# Mutating a minibinder against a DUF1488 protein

The target was a DUF1488 domain-containing protein, possibly just one domain of it.

Target sequence: MTLSFPNPARSYDESKRRVRFLGHDGMFEVRFFVAAEVLSSNLVERTAVSDDYLASFDALRPKILKAAQAAYKAKNAQSIMLDLENFK

The site lay mainly on strands and loops, mixing charged side chains with hydrophobic patches. The binder was a helical protein of 74 residues.

Starting design: SREETYDELERLEDELSAKLRKFMKKGGSLSEEQMKAKKAISAWLFKGNEVAKETLEEGIKLAKYLIKFIEENQ

Structure prediction before any mutation:
């Protein structure tokens, strides 16, 4: 059973300030979130909008997916939140 | 409110997903139609702010139905 990311879709949740994305462990879908603060390193947060966070996500995608793999390996859960600690 | 409805559906989808995984590991299965319902709930949650409260409420009904089905067939 191997975690993969065949679906590149992502969406921003403004109220919770996080980006959602999906992984697959075989036939099982795993929900991932990445906190806006991870994505904000190159953004001016006062003026940042949804598309800015999504663009940051896309730019950081390889790093984010690596962190998702590591987090899933440590805790095999159906929903996983990635924050700054996951990117040390 | 719509936001409370979203949070409720999200909680139920987490529960459903966990129970479904255990159910399938024990040899259980959902019908094609039930699996379509499960996937619809997930898609609605993924769209987030674009989904009407009424659709989220339908999602809650479907999630509860699927959880009950799994519990009754274990």
């Amino acid at each position: 059973m191997t975690l993969s990311f065949p679906n590149p879709a992502r969406s921003y949740d403004e109220s919770k300030r996080r980006v959602r994305f999906l992984g697959h462990d075989g036939m099982f879908e795993v929900r991932f979130f990445v906190a806006a603060e991870v994505l904000s390193s190159n953004l001016v947060e006062r003026t940042a909008v949804s598309d800015d966070y999504l663009a940051s996500f896309d730019a950081l995608r390889p790093k984010i997916l690596k962190a998702a793999q590591a987090a899933y390996k440590a805790k095999n859960a159906q929903s996983i939140m990635l924050d700054l600690e996951n990117f040390k | 409110s719509r936001e409370e409805t979203y949070d409720e559906l999200e909680r139920l989808e987490d529960e459903l997903s966990a129970k479904l995984r255990k159910f399938m590991k024990k040899g259980g299965s959902l019908s094609e139609e039930q699996m379509k319902a499960k996937k619809a709930i997930s898609a609605w949650l993924f769209k987030g702010n674009e989904v009407a409260k009424e659709t989220l409420e339908e999602g809650i009904k479907l999630a509860k139905y699927l959880i009950k089905f799994i519990e009754e067939n274990q």

On the binder's first helix, Asp7, Glu10, Glu13 and Asp14 formed salt bridges with a basic patch made of target Lys16, Arg18 and Arg31. Further along, binder Arg21 and Met24 lay against target Phe28, while Phe46 on the second helix sat by target Ser11 and Arg20.

All structures and outcomes were computed, not measured, with each effect judged by how a structure prediction model rated one interface against another. Each round began from the baseline, the best design up to that point.

## Round 1: R21E and F46K

R21E with F46K ranked far worse than the start. Binder Arg21 had paired with target Asp25, rested on Phe28 and hydrogen-bonded to Tyr72, while binder Phe46 had covered a patch including target Ala9 and Leu22. The variant could not be placed reliably. Charge repulsion and lost hydrophobic packing were both plausible causes.

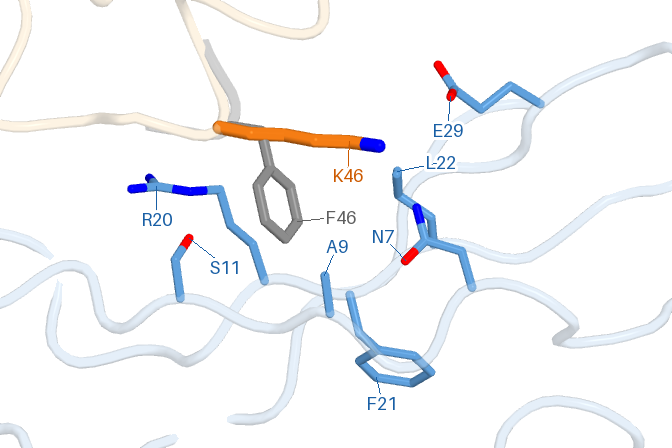
F46K overlaid on the earlier pose near target Ser11, Arg20 and Leu22, with the old side chain gray, the new orange and target residues blue. Throughout, dashed lines are the polar contacts of just the one model drawn; the text follows the consensus of the predictions, so the two can differ.

## Round 2: R21E and Q74A

Combining R21E with Q74A made binding less likely, by the model, and left the pose uncertain. The binder's terminal Gln74 had made no consistent target contact, so suspicion fell on the acid introduced near target Asp25, although the pair did not isolate it.

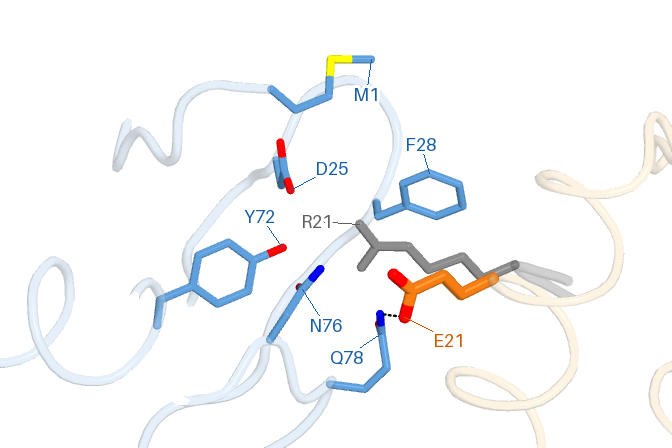
R21E with target Asp25, Phe28 and Tyr72.

## Round 3: S17T

S17T was predicted to be harmless, ranking about level with the baseline. Threonine adds a methyl group, and it leaned on target Gln78 as serine had. New contacts from binder Glu3 to target Lys16 and binder Leu20 to target Phe28 brought no clear benefit, and serine stayed.

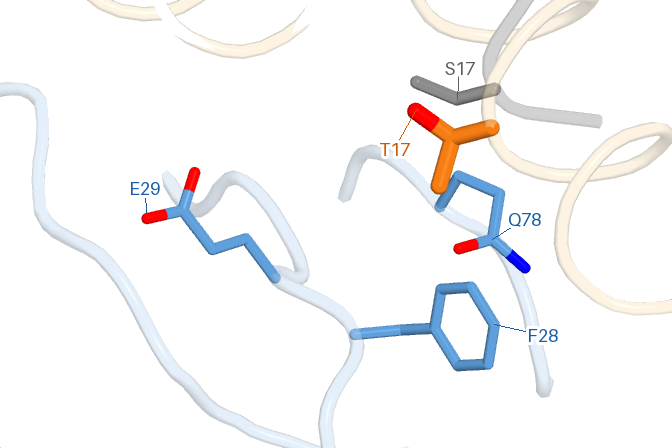
S17T beside target Phe28, Glu29 and Gln78.

## Round 4: S42N

S42N ranked better and became the baseline. On the binder's second helix, Ser42 had only grazed target Glu29, whereas asparagine hydrogen-bonded to it, probably because the longer amide side chain could span the gap. Hydrogen bonds also appeared from binder Glu10 to target Arg31, through backbone, and from binder Asp14 to target Ser79.

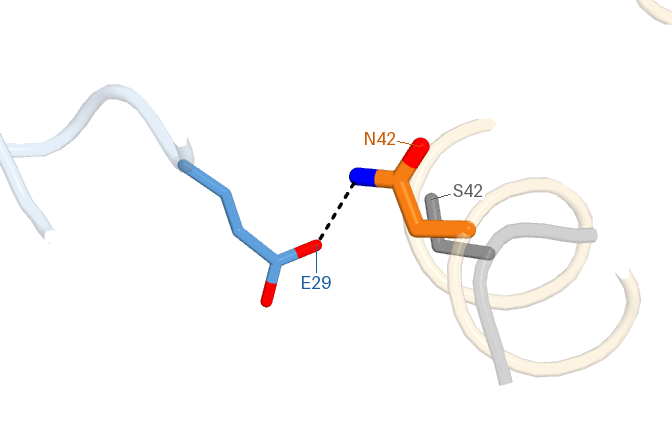
S42N next to target Glu29.

## Round 5: R21A and F46Y

Together, R21A and F46Y were predicted to be very harmful, and no dependable pose emerged. Alanine lacks the charge and reach that binder Arg21 used at target Asp25. Tyrosine adds a hydroxyl to a ring that had nestled against target Phe21 and Leu22. Either could have been responsible.

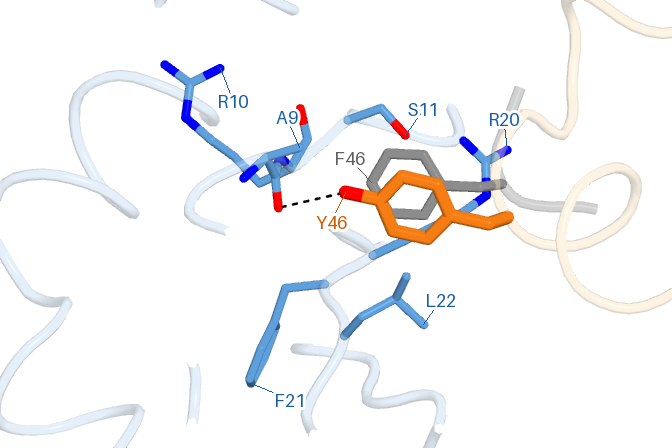
F46Y among target Ala9, Arg20, Phe21 and Leu22.

## Round 6: G48W and N49Y

The binder loop mutations G48W and N49Y ranked far worse. Both original residues had been marginal to the interface. Tryptophan merely brushed target Asp13 and Arg20, while tyrosine settled against target Ser11. Binder Phe46 lost its backbone hydrogen bond to that serine, and binder Asn42 its bond to target Glu29, suggesting that the added bulk disturbed the second helix.

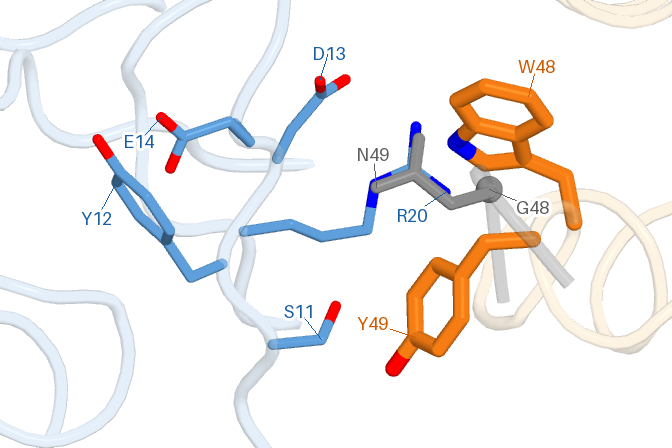
G48W and N49Y near target Ser11, Asp13, Glu14 and Arg20.

## Round 7: R21E and F46K

On the baseline carrying Asn42, R21E with F46K was far less likely to bind, by the model. As in round 1, there was no trustworthy pose. The added bond to target Glu29 apparently could not offset changing both positions.

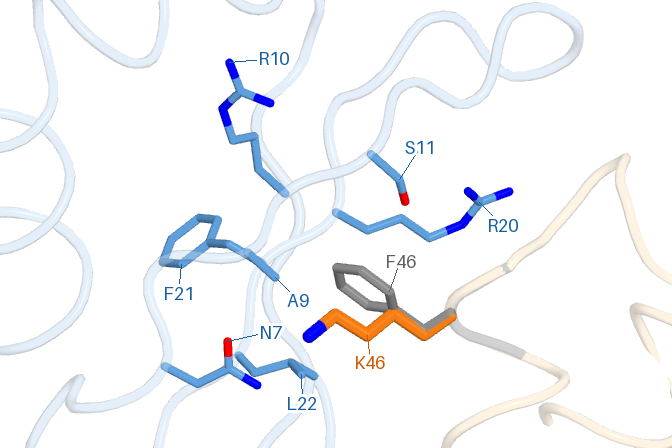
F46K superimposed on the earlier pose, with target Ser11, Arg20 and Phe21.

## Round 8: R21P

R21P ranked far worse. Proline touched target Gln78 but kept none of arginine's contacts with target Asp25, Phe28 and Tyr72. Having no backbone amide hydrogen, it may also have strained the binder's first helix.

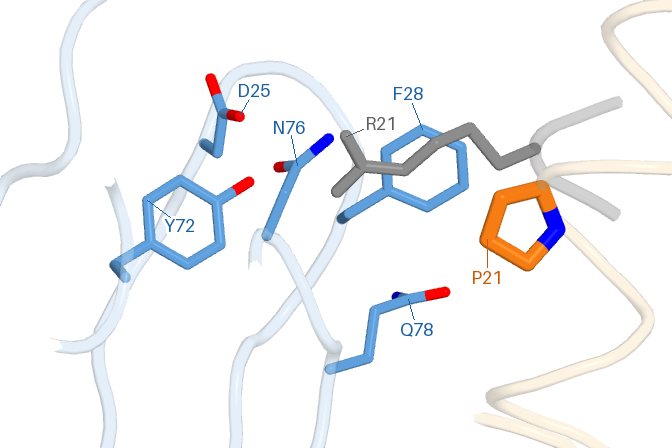
R21P with target Asp25, Phe28, Tyr72 and Gln78.

## Round 9: V51T and L56F

V51T and L56F were predicted to be helpful as a pair, and both were carried forward. Neither position, in a binder loop and the third helix respectively, held a lasting target contact before or after. Binder Tyr6 gained packing against target Lys16, but the contacts did not clearly explain the improvement.

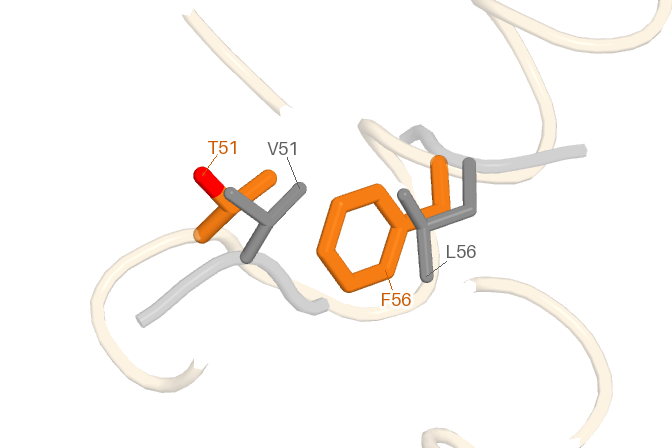
V51T and L56F, with no target residue near enough to draw.

## Round 10: A18R

With A18R, the design ranked worse. Alanine and arginine alike only skimmed target Gln78 from the first helix, so the new charge found no partner. The contacts offered no further explanation.

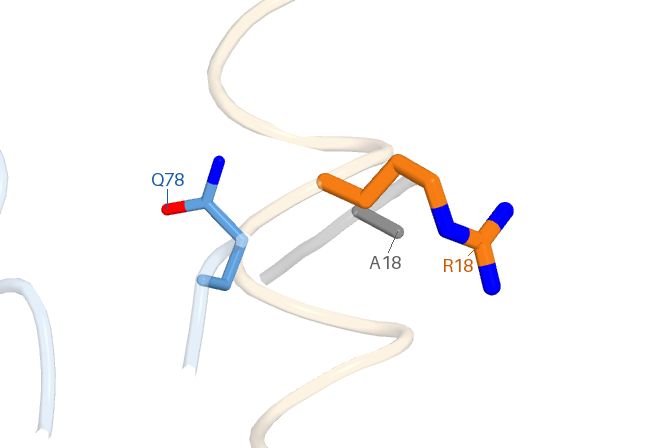
A18R beside target Gln78.

## Round 11: F46L

F46L made binding more likely, by the model, and joined the baseline. Leucine kept the backbone hydrogen bond to target Ser11 and the packing against Arg20 and Phe21, but gave up the ring's other contacts.

Elsewhere, binder Tyr6 shifted its packing from target Lys16 to Arg20, and binder Asn42 closed against target Glu29 and Arg31. The smaller hydrophobic side chain may have let both helices seat better.

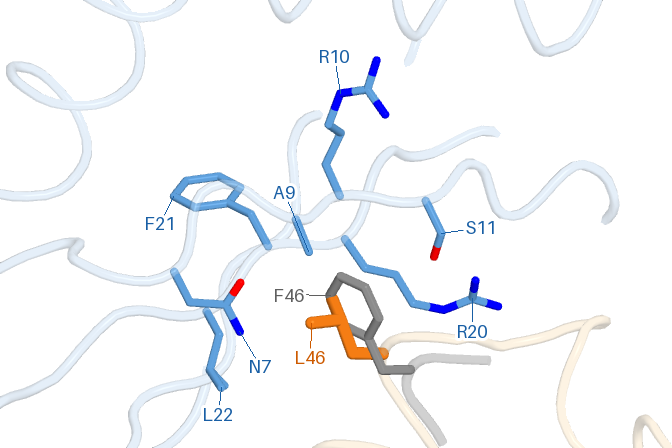
F46L among target Ser11, Arg20, Phe21 and Leu22.

## Round 12: E10K and L45E

E10K plus L45E ranked far worse, with no reliable placement. Binder Glu10 had formed salt bridges with target Arg18 and Arg31, which would be expected to repel lysine. Binder Leu45 had given target Arg31 a nonpolar surface to lie on. The two effects could not be separated.

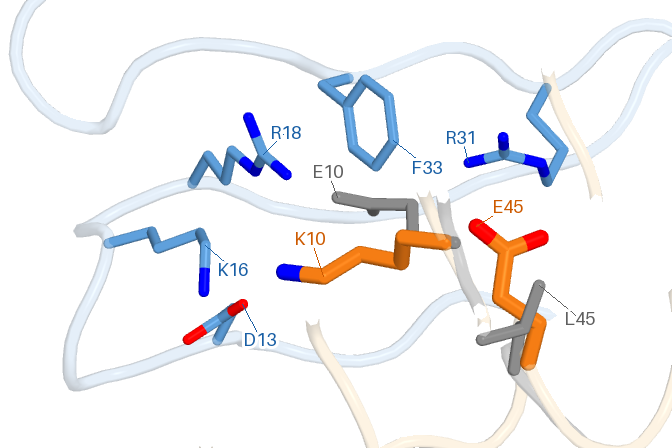
E10K and L45E overlaid on the earlier pose, near target Lys16, Arg18 and Arg31.

## Round 13: R21E

Alone, R21E was predicted to be very harmful. Glutamate hydrogen-bonded to target Gln78 instead of engaging Asp25, Phe28 and Tyr72. Binder Asp7 and Glu10 also ended up near the like-charged target Asp13, suggesting that one charge reversal had shifted the wider interface.

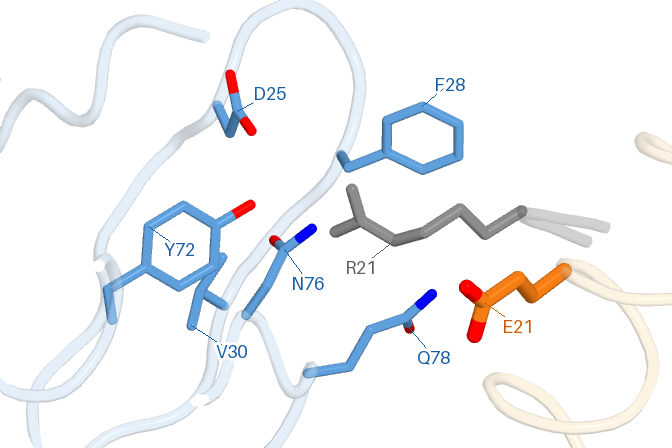
R21E with target Asp25, Phe28, Tyr72 and Gln78.

## Round 14: S17Y and A18N

The variant with S17Y and A18N ranked far worse. Tyrosine kept serine's contact with target Gln78, while asparagine lost alanine's faint one. Binder Glu3, Glu10 and Asp14 each lost a bond, to target Lys16, Arg31 and Ser79 respectively. The large ring perhaps displaced the first helix, though neither mutation was tested alone.

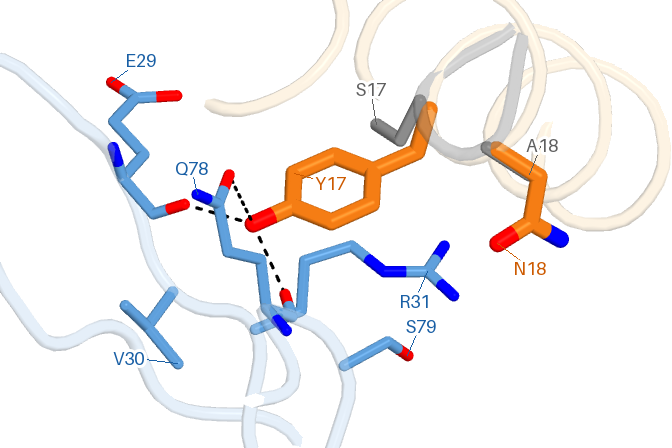
S17Y and A18N near target Arg31, Gln78 and Ser79, with the old binder overlaid on the new pose.

## Round 15: K39H

K39H left the ranking essentially unchanged and was not kept. Histidine packed against and hydrogen-bonded to target Glu29, which lysine had scarcely reached, and binder Lys38 gained a salt bridge there. Binder Asn42, however, lost its packing against target Arg31, possibly cancelling those gains.

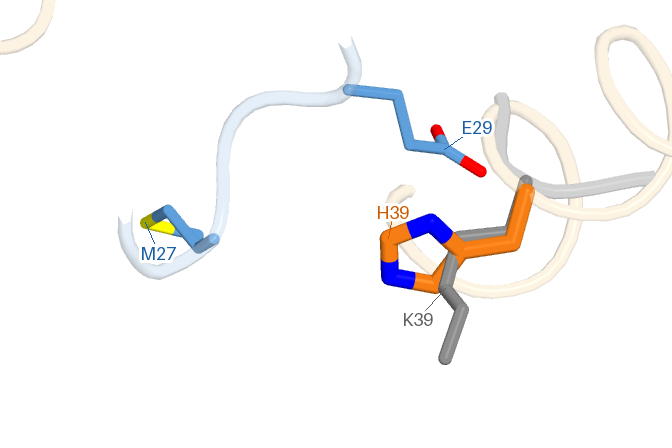
K39H beside target Met27 and Glu29.

## Round 16: R21S

By the model, R21S was less likely to bind. Serine, short and neutral, retained only a glancing contact with target Phe28 and neither of arginine's bonds to Asp25 and Tyr72. New packing between binder Lys39 and target Glu29 evidently did not compensate.

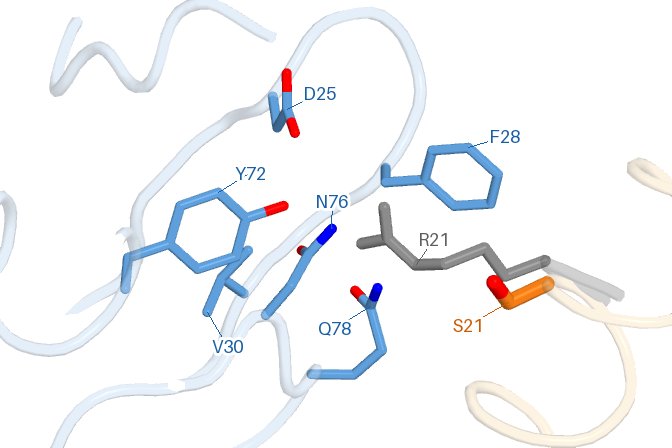
R21S with target Asp25, Phe28 and Tyr72.

## Round 17: R21K and L46F

R21K with L46F ranked far worse. Lysine preserved the contacts with target Asp25 and Phe28 but hydrogen-bonded to Asn76 instead of Tyr72. Phenylalanine regained its broad footprint, while binder Asn42 and Leu45 lost their packing against the target. Undoing round 11 probably contributed, so lysine's own cost remained unknown.

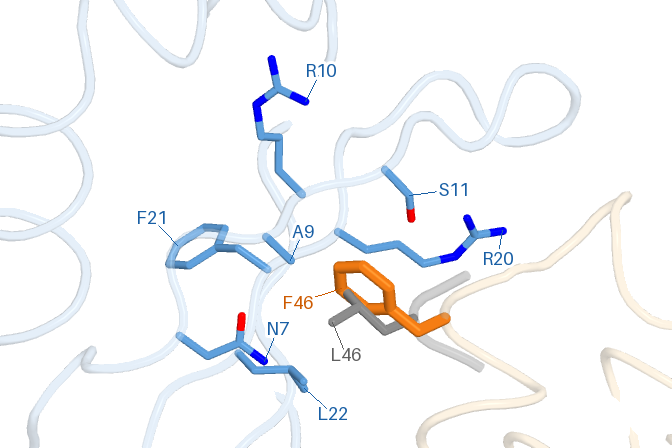
L46F among target Ala9, Ser11, Arg20 and Leu22.

## The final design: S42N, F46L, V51T and L56F

The best design came from round 11. It ranked far better than the start, and its interface was predicted with confidence.

Final sequence: SREETYDELERLEDELSAKLRKFMKKGGSLSEEQMKAKKAINAWLLKGNETAKETFEEGIKLAKYLIKFIEENQ

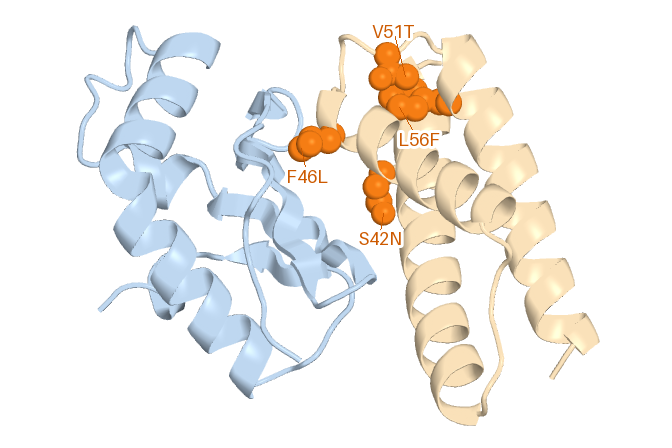
The final complex, with the target pale blue, the binder pale orange and side chains changed from the start as orange spheres.

## What this target wants from a binder

The predictions favored arginine at binder position 21, where one long, positive side chain engaged target Asp25, Phe28 and Tyr72. Glutamate, proline and serine each ranked lower alone, while alanine and lysine did so only in pairs, having never been tried singly. The best design also retained binder Asp7, Glu10, Glu13 and Asp14 opposite the target's basic patch, although only Glu10 was ever mutated.

On the binder's second helix, the model preferred asparagine to serine at 42, within hydrogen-bonding reach of target Glu29, and leucine to phenylalanine at 46, against target Arg20 and Phe21. Binder Leu45 supplied packing against target Arg31. Away from the interface, binder Thr51 and Phe56 were favored as a pair.

The predictions disfavored arginine at binder position 18 and, on evidence from paired mutations only, lysine at 10 or 46, glutamate at 45, and bulky aromatics at 17, 48 and 49. Extra contacts were not enough by themselves: the favored designs made modest changes and preserved the main charge pairs.